A nanobody against the Pam3 gp18 domain-containing protein

The target is a cyanophage baseplate Pam3 plug gp18 domain-containing protein from Enterobacterales, possibly a single domain of it: MLELSLEKLKAQSFSVSLDNQRCDIRLTQYSSFLYMDLTVDGRPVMQGVPCLNNNRMVRYAWLGFRGELFFSDLEGNSDPRWEGLGERYRLWYLSEEENVR

The starting binder is a nanobody, numbered sequentially along its chain: QVQLVESGGGLVQAGGSLRLSCAASRRASSIKGMAWFRQAPGKEREFVAKIAPSIDMETYGDSVKGRFTISRDNAEYLVYLQMDSLKPEDTAVYYCAAKTSRNRKYLSASLYYWGQGTQVTVSS

A model of the two together, with the target as the first chain:
């Protein structure tokens, strides 16, 4: 399980390689929710998907992402907000191998 | 403590390019990532870019995405910020910052160590 280190920003974009998948991710706070865009190897997988606490992001995605992305709240059970990114609200990657276990 | 020294600032015309460098004054195995921030007069400090090489991750703020590129020289804890297509609104003091560790016991314990800053001025 790998933490994707976030900055405390209303909008941020980052690129990361996850098990030979080149992922481009954008996080944007809009109104009450943080939203995720995910592009894998140049192909959009998720666009404008709300980030909810303890929800596996992949359930909103097409085939084409191996593994799992999810947020955790270290202080409670709330949905992530930009004010707590990288501190209270952490983004995690679980590999396909770890996800089966 | 980590000491950081920025260089490469200066005056440049709009549309031009500039490359900033940041060097750690000592090598430390505890440096986990390096970042650039900037602060214009009368404004709050703004995140620019971050590199976390252990997880091969680069992060950019929206205002610079596609124009700025962060990179690292692995041998010397040198970090560069290549700034292209510069605009007058990029005028600011640019600060290098480093994270040395994250204390998992304290949810707010992430710390940046800061350099002295280097002035970048973009004229129209």
């Amino acid at each position: 399980m790998l933490e994707l280190s976030l900055e405390k920003l209303k909008a941020q974009s980052f690129s990361v390689s996850l098990d030979n998948q080149r992922c481009d991710i954008r996080l944007t706070q809009y109104s009450s929710f943080l939203y995720m865009d995910l592009t894998v190897d140049g192909r959009p997988v998720m666009q404008g998907v709300p980030c909810l606490n303890n929800n596996r992001m992949v359930r909103y995605a097409w085939l084409g992402f191996r593994g799992e992305l999810f947020f955790s709240d270290l202080e409670g059970n709330s949905d992530p907000r930009w004010e707590g990114l990288g501190e209270r609200y952490r983004l995690w990657y679980l590999s396909e191998e770890e996800n089966v276990r | 403590q980590v000491q950081l020294v920025e260089s490469g600032g200066g005056l440049v015309q709009a549309g031009g390019s500039l490359r900033l460098s940041c060097a750690a004054s000592r090598r430390a195995s505890s440096i986990k990532g390096m970042a650039w921030f900037r602060q214009a007069p009368g404004k709050e400090r703004e995140f620019v870019a971050k590199i976390a090489p252990s997880i091969d991750m680069e992060t950019y703020g929206d205002s610079v995405k596609g124009r700025f590129t962060i990179s690292r020289d692995n041998a010397e804890y040198l970090v560069y910020l290549q700034m292209d297509s510069l605009k007058p609104e990029d005028t600011a003091v640019y600060y290098c910052a480093a994270k040395t560790s994250r204390n998992r016991k304290y949810l707010s314990a992430s710390l940046y160590y800061w350099g002295q800053g280097t002035q970048v001025t973009v004229s129209s």

All structures and binding effects here are computed predictions, not measurements.

As I read the prediction, K50->Q + D56->H + R102->Q is a large loss for binding. In the template, the starting design, CDR2 residues K50 and D56 form salt bridges with target E7 and R22, and R102 in CDR3 forms one with target E3. The variant has no reliable pose, plausibly because largely neutral side chains cannot sustain this charge pairing.

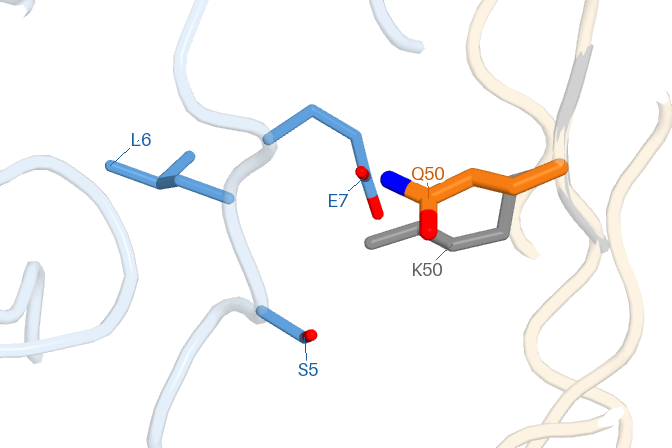
K50->Q overlaid on the template pose near target S5, L6 and E7, with the old side chain gray, the new one orange and the target blue. Only one of the repeated predictions is pictured each time, with dashes for its possible hydrogen bonds; the discussion ignores those that don't recur across predictions.

I55->S + M57->E + L107->N is likely a severe setback. In the template, I55 rests on target L2, M57 on target L4, F14 and V16, and L107 on target E75. No dependable pose emerges, and polar or charged replacements presumably suit the hydrophobic patch under CDR2 poorly.

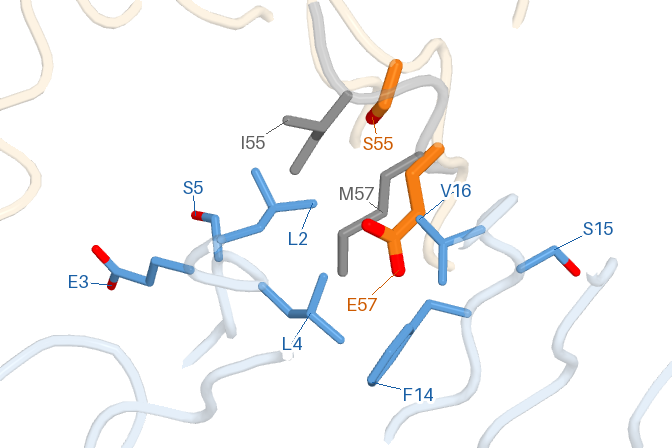
M57->E and I55->S overlaid on the template pose near target L2, L4, F14 and V16.

Variant D56->G + R102->Y + Y112->W gives a large predicted affinity loss. It removes the charges that pair with target R22 and E3, along with the CDR3 hydroxyl available to hydrogen-bond with target E7. The pose is uncertain, and the mutations' effects cannot be separated.

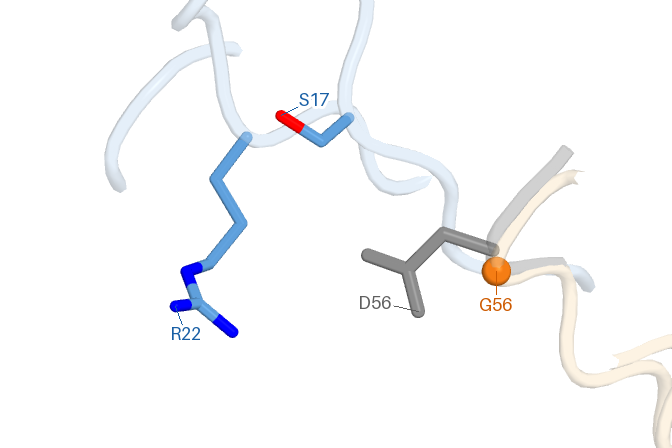
D56->G beside target S17 and R22.

On my reading, E58->T + T59->I is a heavy loss for predicted binding, with no trustworthy pose. Binder E58 pairs backbone to backbone with target strand residue S15, while T59 lies against target F14. A bulkier residue at 59 may disturb this close approach.

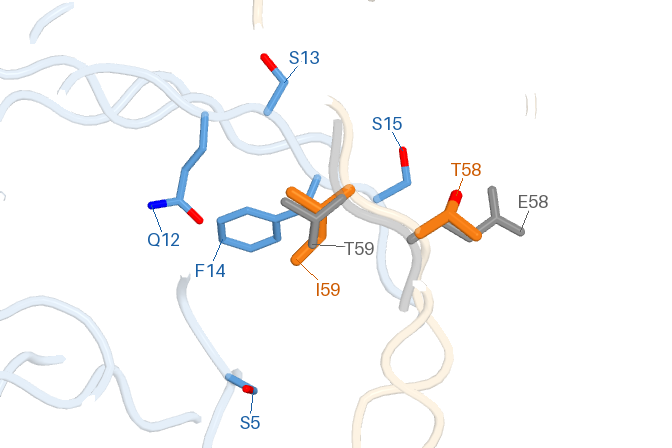
T59->I and E58->T overlaid on the template pose near target S13, F14 and S15.

I55->A + T59->L is expected to be a major setback, and its placement is unresolved. Alanine offers less surface to target L2, while leucine may be too large beside target F14. Extra hydrophobicity at 59 does not rescue the combination.

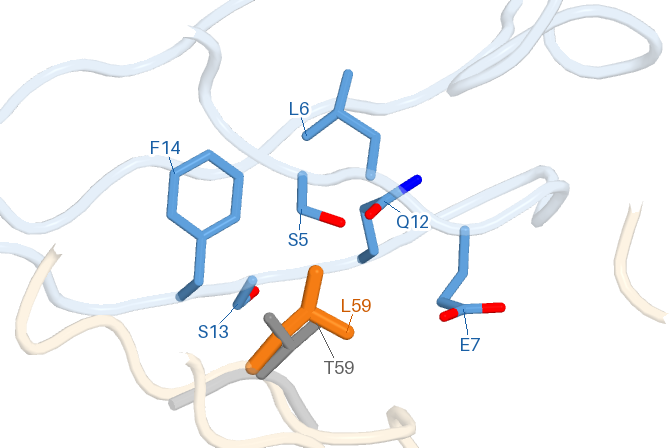
T59->L near target S5, S13 and F14.

Variant D56->E + L111->Y brings a predicted affinity gain and becomes the template. Binder residue 56 trades its salt bridge with target R22 for a backbone hydrogen bond, and binder E58 now pairs with that arginine. In CDR3, L111 had no lasting contact, whereas Y111 lies against target E7 and hydrogen-bonds to it, a bond that binder Y112 gives up. Binder K99 also gains a hydrogen bond to target S5. Tyrosine's combination of ring and hydroxyl may help, though neither mutation is tested alone.

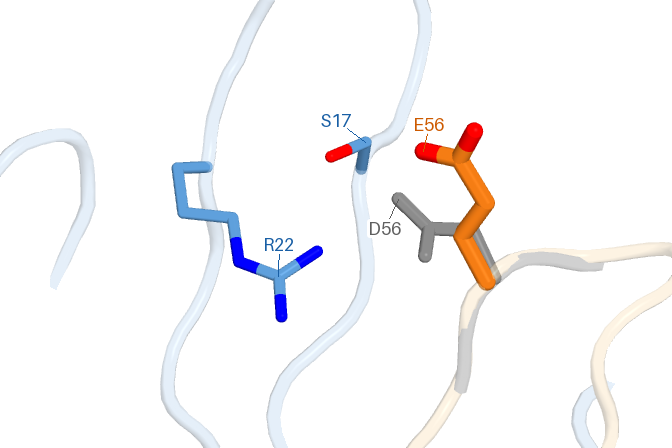
D56->E beside target S17 and R22.

As I see the modelling, E58->G + Y106->P + S108->N is a large loss for binding and leaves no credible pose. Glycine removes the salt bridge to target R22 and may loosen the strand pairing. In CDR3, proline may distort the backbone where Y106 hydrogen-bonds to target R90; S108 had no persistent contact.

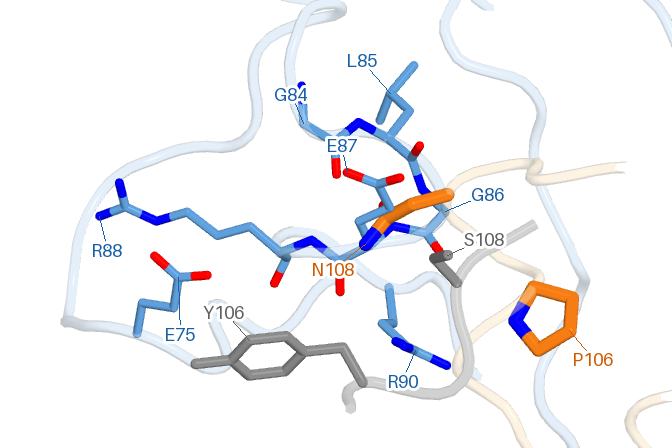
Y106->P and S108->N overlaid on the template pose near target G86, E87 and R90.

I55->P + L107->F + Y111->F is likely a setback. P55 touches target L4 and V16 as well as L2, but F107 loses a marginal contact with target R90, and F111, lacking the hydroxyl, leaves target E7. Binder Y112 resumes bonding to E7 and M57 reaches target S5, while the hydrogen bonds from binder E56 to R22 and K99 to S5 disappear. The added packing seems not to repay the polar losses.

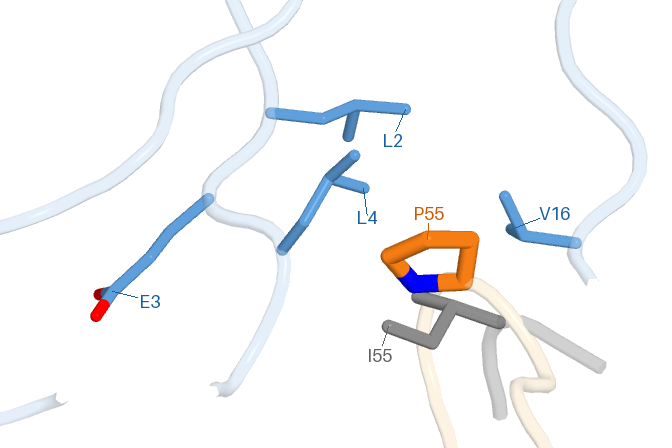
I55->P near target L2, L4 and V16.

Variant K32->E + K99->R + T100->L yields a predicted affinity gain and is carried forward as the template. In CDR3, K99 hydrogen-bonded to target S5; R99 instead bonds to the backbone of target L6 and forms a salt bridge with E7, as its broad guanidinium group allows. Binder R102 regains its salt bridge with target E3 and its bond to the G86 backbone, despite approaching the like-charged R90. E32 in CDR1 only grazes target S5, and position 100 stays out of steady contact. Arginine is the most plausible contributor, but is not isolated.

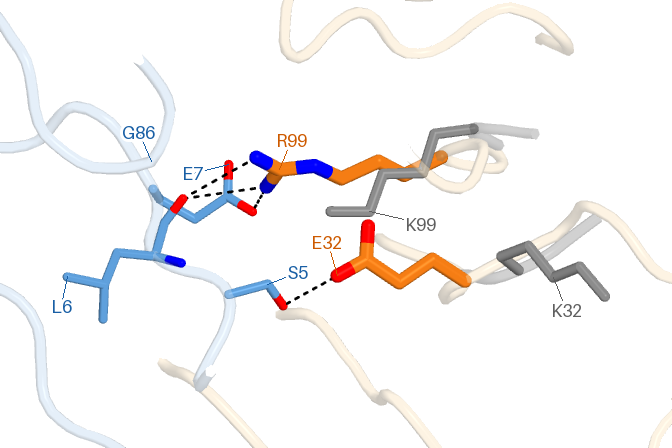
K99->R and K32->E near target S5, L6, E7 and G86.

To my eye, K50->R + R99->E is a predicted loss for binding. R50 keeps the salt bridge with target E7 and the bond to the S5 backbone, but loses lysine's hydrogen bond to the S5 side chain. E99 abandons target L6 and E7, as might be expected of an acid facing another acid.

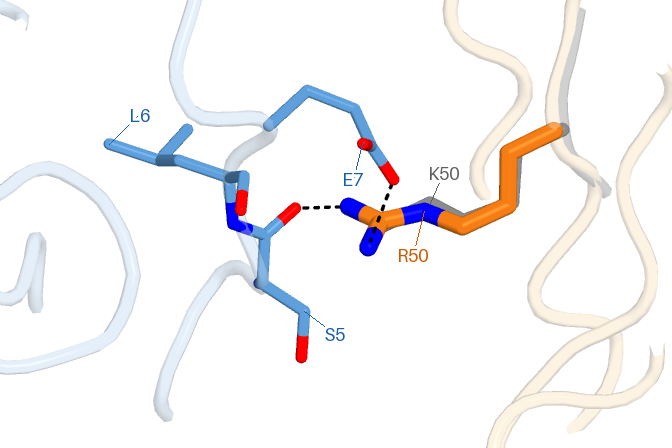
K50->R beside target S5, L6 and E7.

I55->F + R99->V + Y111->S is likely a serious setback, with no convincing pose. Valine cannot replace arginine's charge, and serine lacks tyrosine's reach, so target E7 probably loses much of its support from CDR3. Phenylalanine also adds bulk where I55 meets target L2.

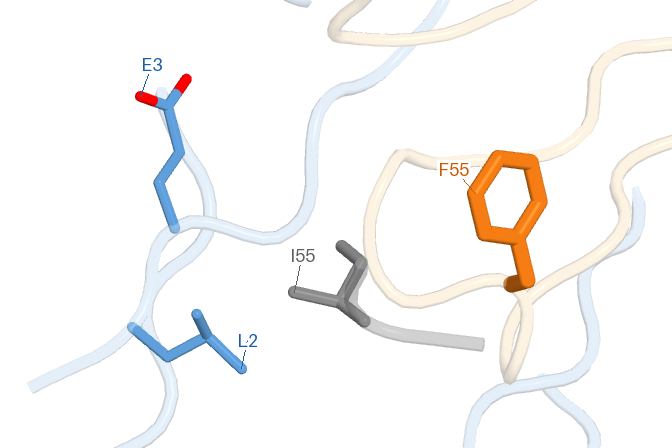
I55->F overlaid on the template pose near target L2 and E3.

Variant E56->W + T59->Y shows a steep predicted affinity loss and cannot be placed reliably. In the template, E56 hydrogen-bonds to target S17 and, through backbone, to R22, while T59 meets target F14. Large rings may not fit where CDR2 runs alongside the target strand.

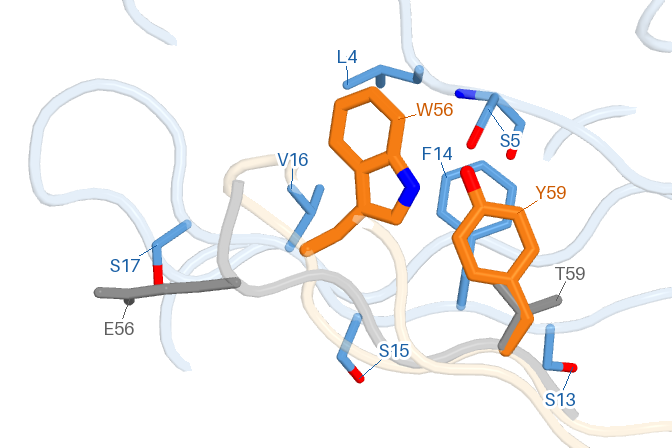
T59->Y and E56->W overlaid on the template pose near target F14, S15, V16 and S17.

I read E32->L + R102->W as a large predicted loss for binding, with the pose left in doubt. Binder E32 only brushes target S5, so the likelier cause is at 102. Tryptophan ends the like-charge approach to target R90, but forfeits the salt bridge with target E3.

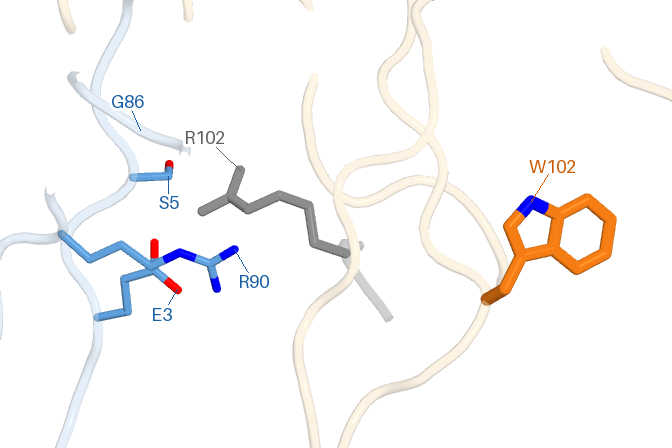
R102->W overlaid on the template pose near target E3, G86 and R90.

E32->T + T59->R + R102->D is predicted to be a severe setback, without a well-defined pose. Aspartate might complement target R90, but would also face the acidic E3. Arginine at 59 puts a long, charged side chain against target F14, and either change could outweigh that at the peripheral position 32.

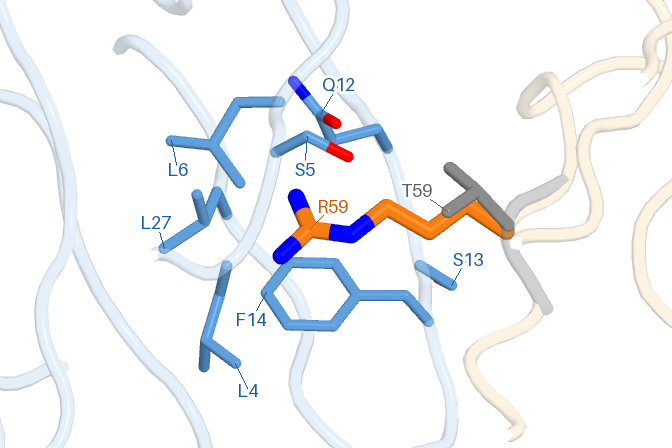
T59->R overlaid on the template pose near target L4, S13 and F14.

Variant E58->L + A109->I comes out at about predicted affinity parity, and the template is kept. L58 preserves the backbone pairing with target S15 but loses the salt bridge with R22, and binder E56 loses its bonds to target S17 and R22. In CDR3, I109 skims target G86 as well as E87, which alanine already grazed. Unless that compensates, the lost polar contacts seem to matter less than the strand pairing.

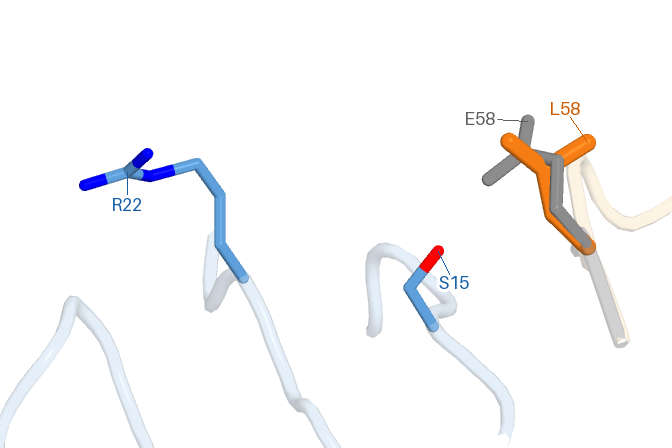
E58->L beside target S15 and R22.

The way I see it, K50->R + R102->K + S108->W is a loss for modelled binding. R50 again lacks the hydrogen bond to the target S5 side chain. K102 stays positive but hardly reaches target E3 and loses the bond to G86, while W108, like serine, only brushes target E87. Side-chain geometry appears to matter as well as charge.

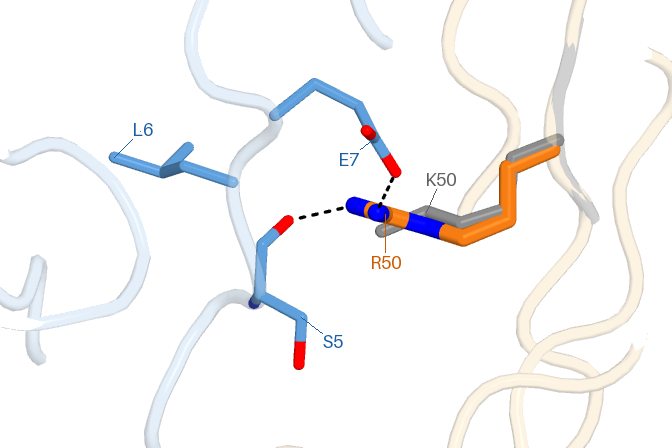
K50->R near target S5, L6 and E7.

I55->W + S108->G + A109->L is likely a major setback. W55 loses the contact with target L2, and G108 and L109 lose their light contact with target E87. Binder E56 also lets go of target S17 and R22, although R99 gains a hydrogen bond to target S5. Tryptophan may be too bulky for this end of CDR2, but its effect is not isolated.

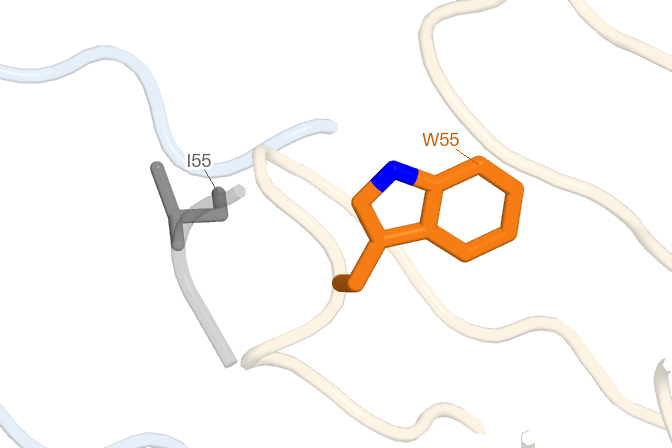
I55->W with the template binder overlaid on the new pose, and no target residue near enough to draw.

The best design carries K32->E + D56->E + K99->R + T100->L + L111->Y. It is predicted to bind far better than the start, with a confidently modelled interface.

Its sequence is: QVQLVESGGGLVQAGGSLRLSCAASRRASSIEGMAWFRQAPGKEREFVAKIAPSIEMETYGDSVKGRFTISRDNAEYLVYLQMDSLKPEDTAVYYCAARLSRNRKYLSASYYYWGQGTQVTVSS

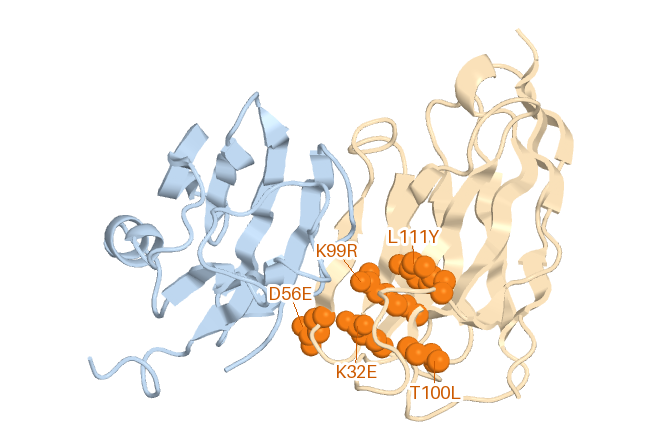
The final complex, with the target pale blue, the binder pale orange and the mutated side chains as orange spheres.

The predictions favor a binder that surrounds the target's S5–E7 loop with positive charges and hydrogen-bond donors: lysine at 50, arginine at 99 and tyrosine at 111, with framework F47 against target E7 and L9. They also favor arginine at 102, reaching target E3 and G86 despite the nearby R90.

Along the target strand, they favor backbone pairing of binder 58 and 60 with S15 and S13, a small threonine at 59 against F14, and the flexible hydrophobes I55 and M57 over L2, L4, F14 and V16. Binder acids E56, E58 and D62 meet target S17, R22 and R26, though position 58 can accept leucine.

Designs are predicted to fare worse when they replace K50 or R102, remove the positive charge at 99, enlarge 59, make 57 acidic, or put aromatic rings at 55 or 56. Because the mutations come in groups, these preferences remain inferences about individual positions.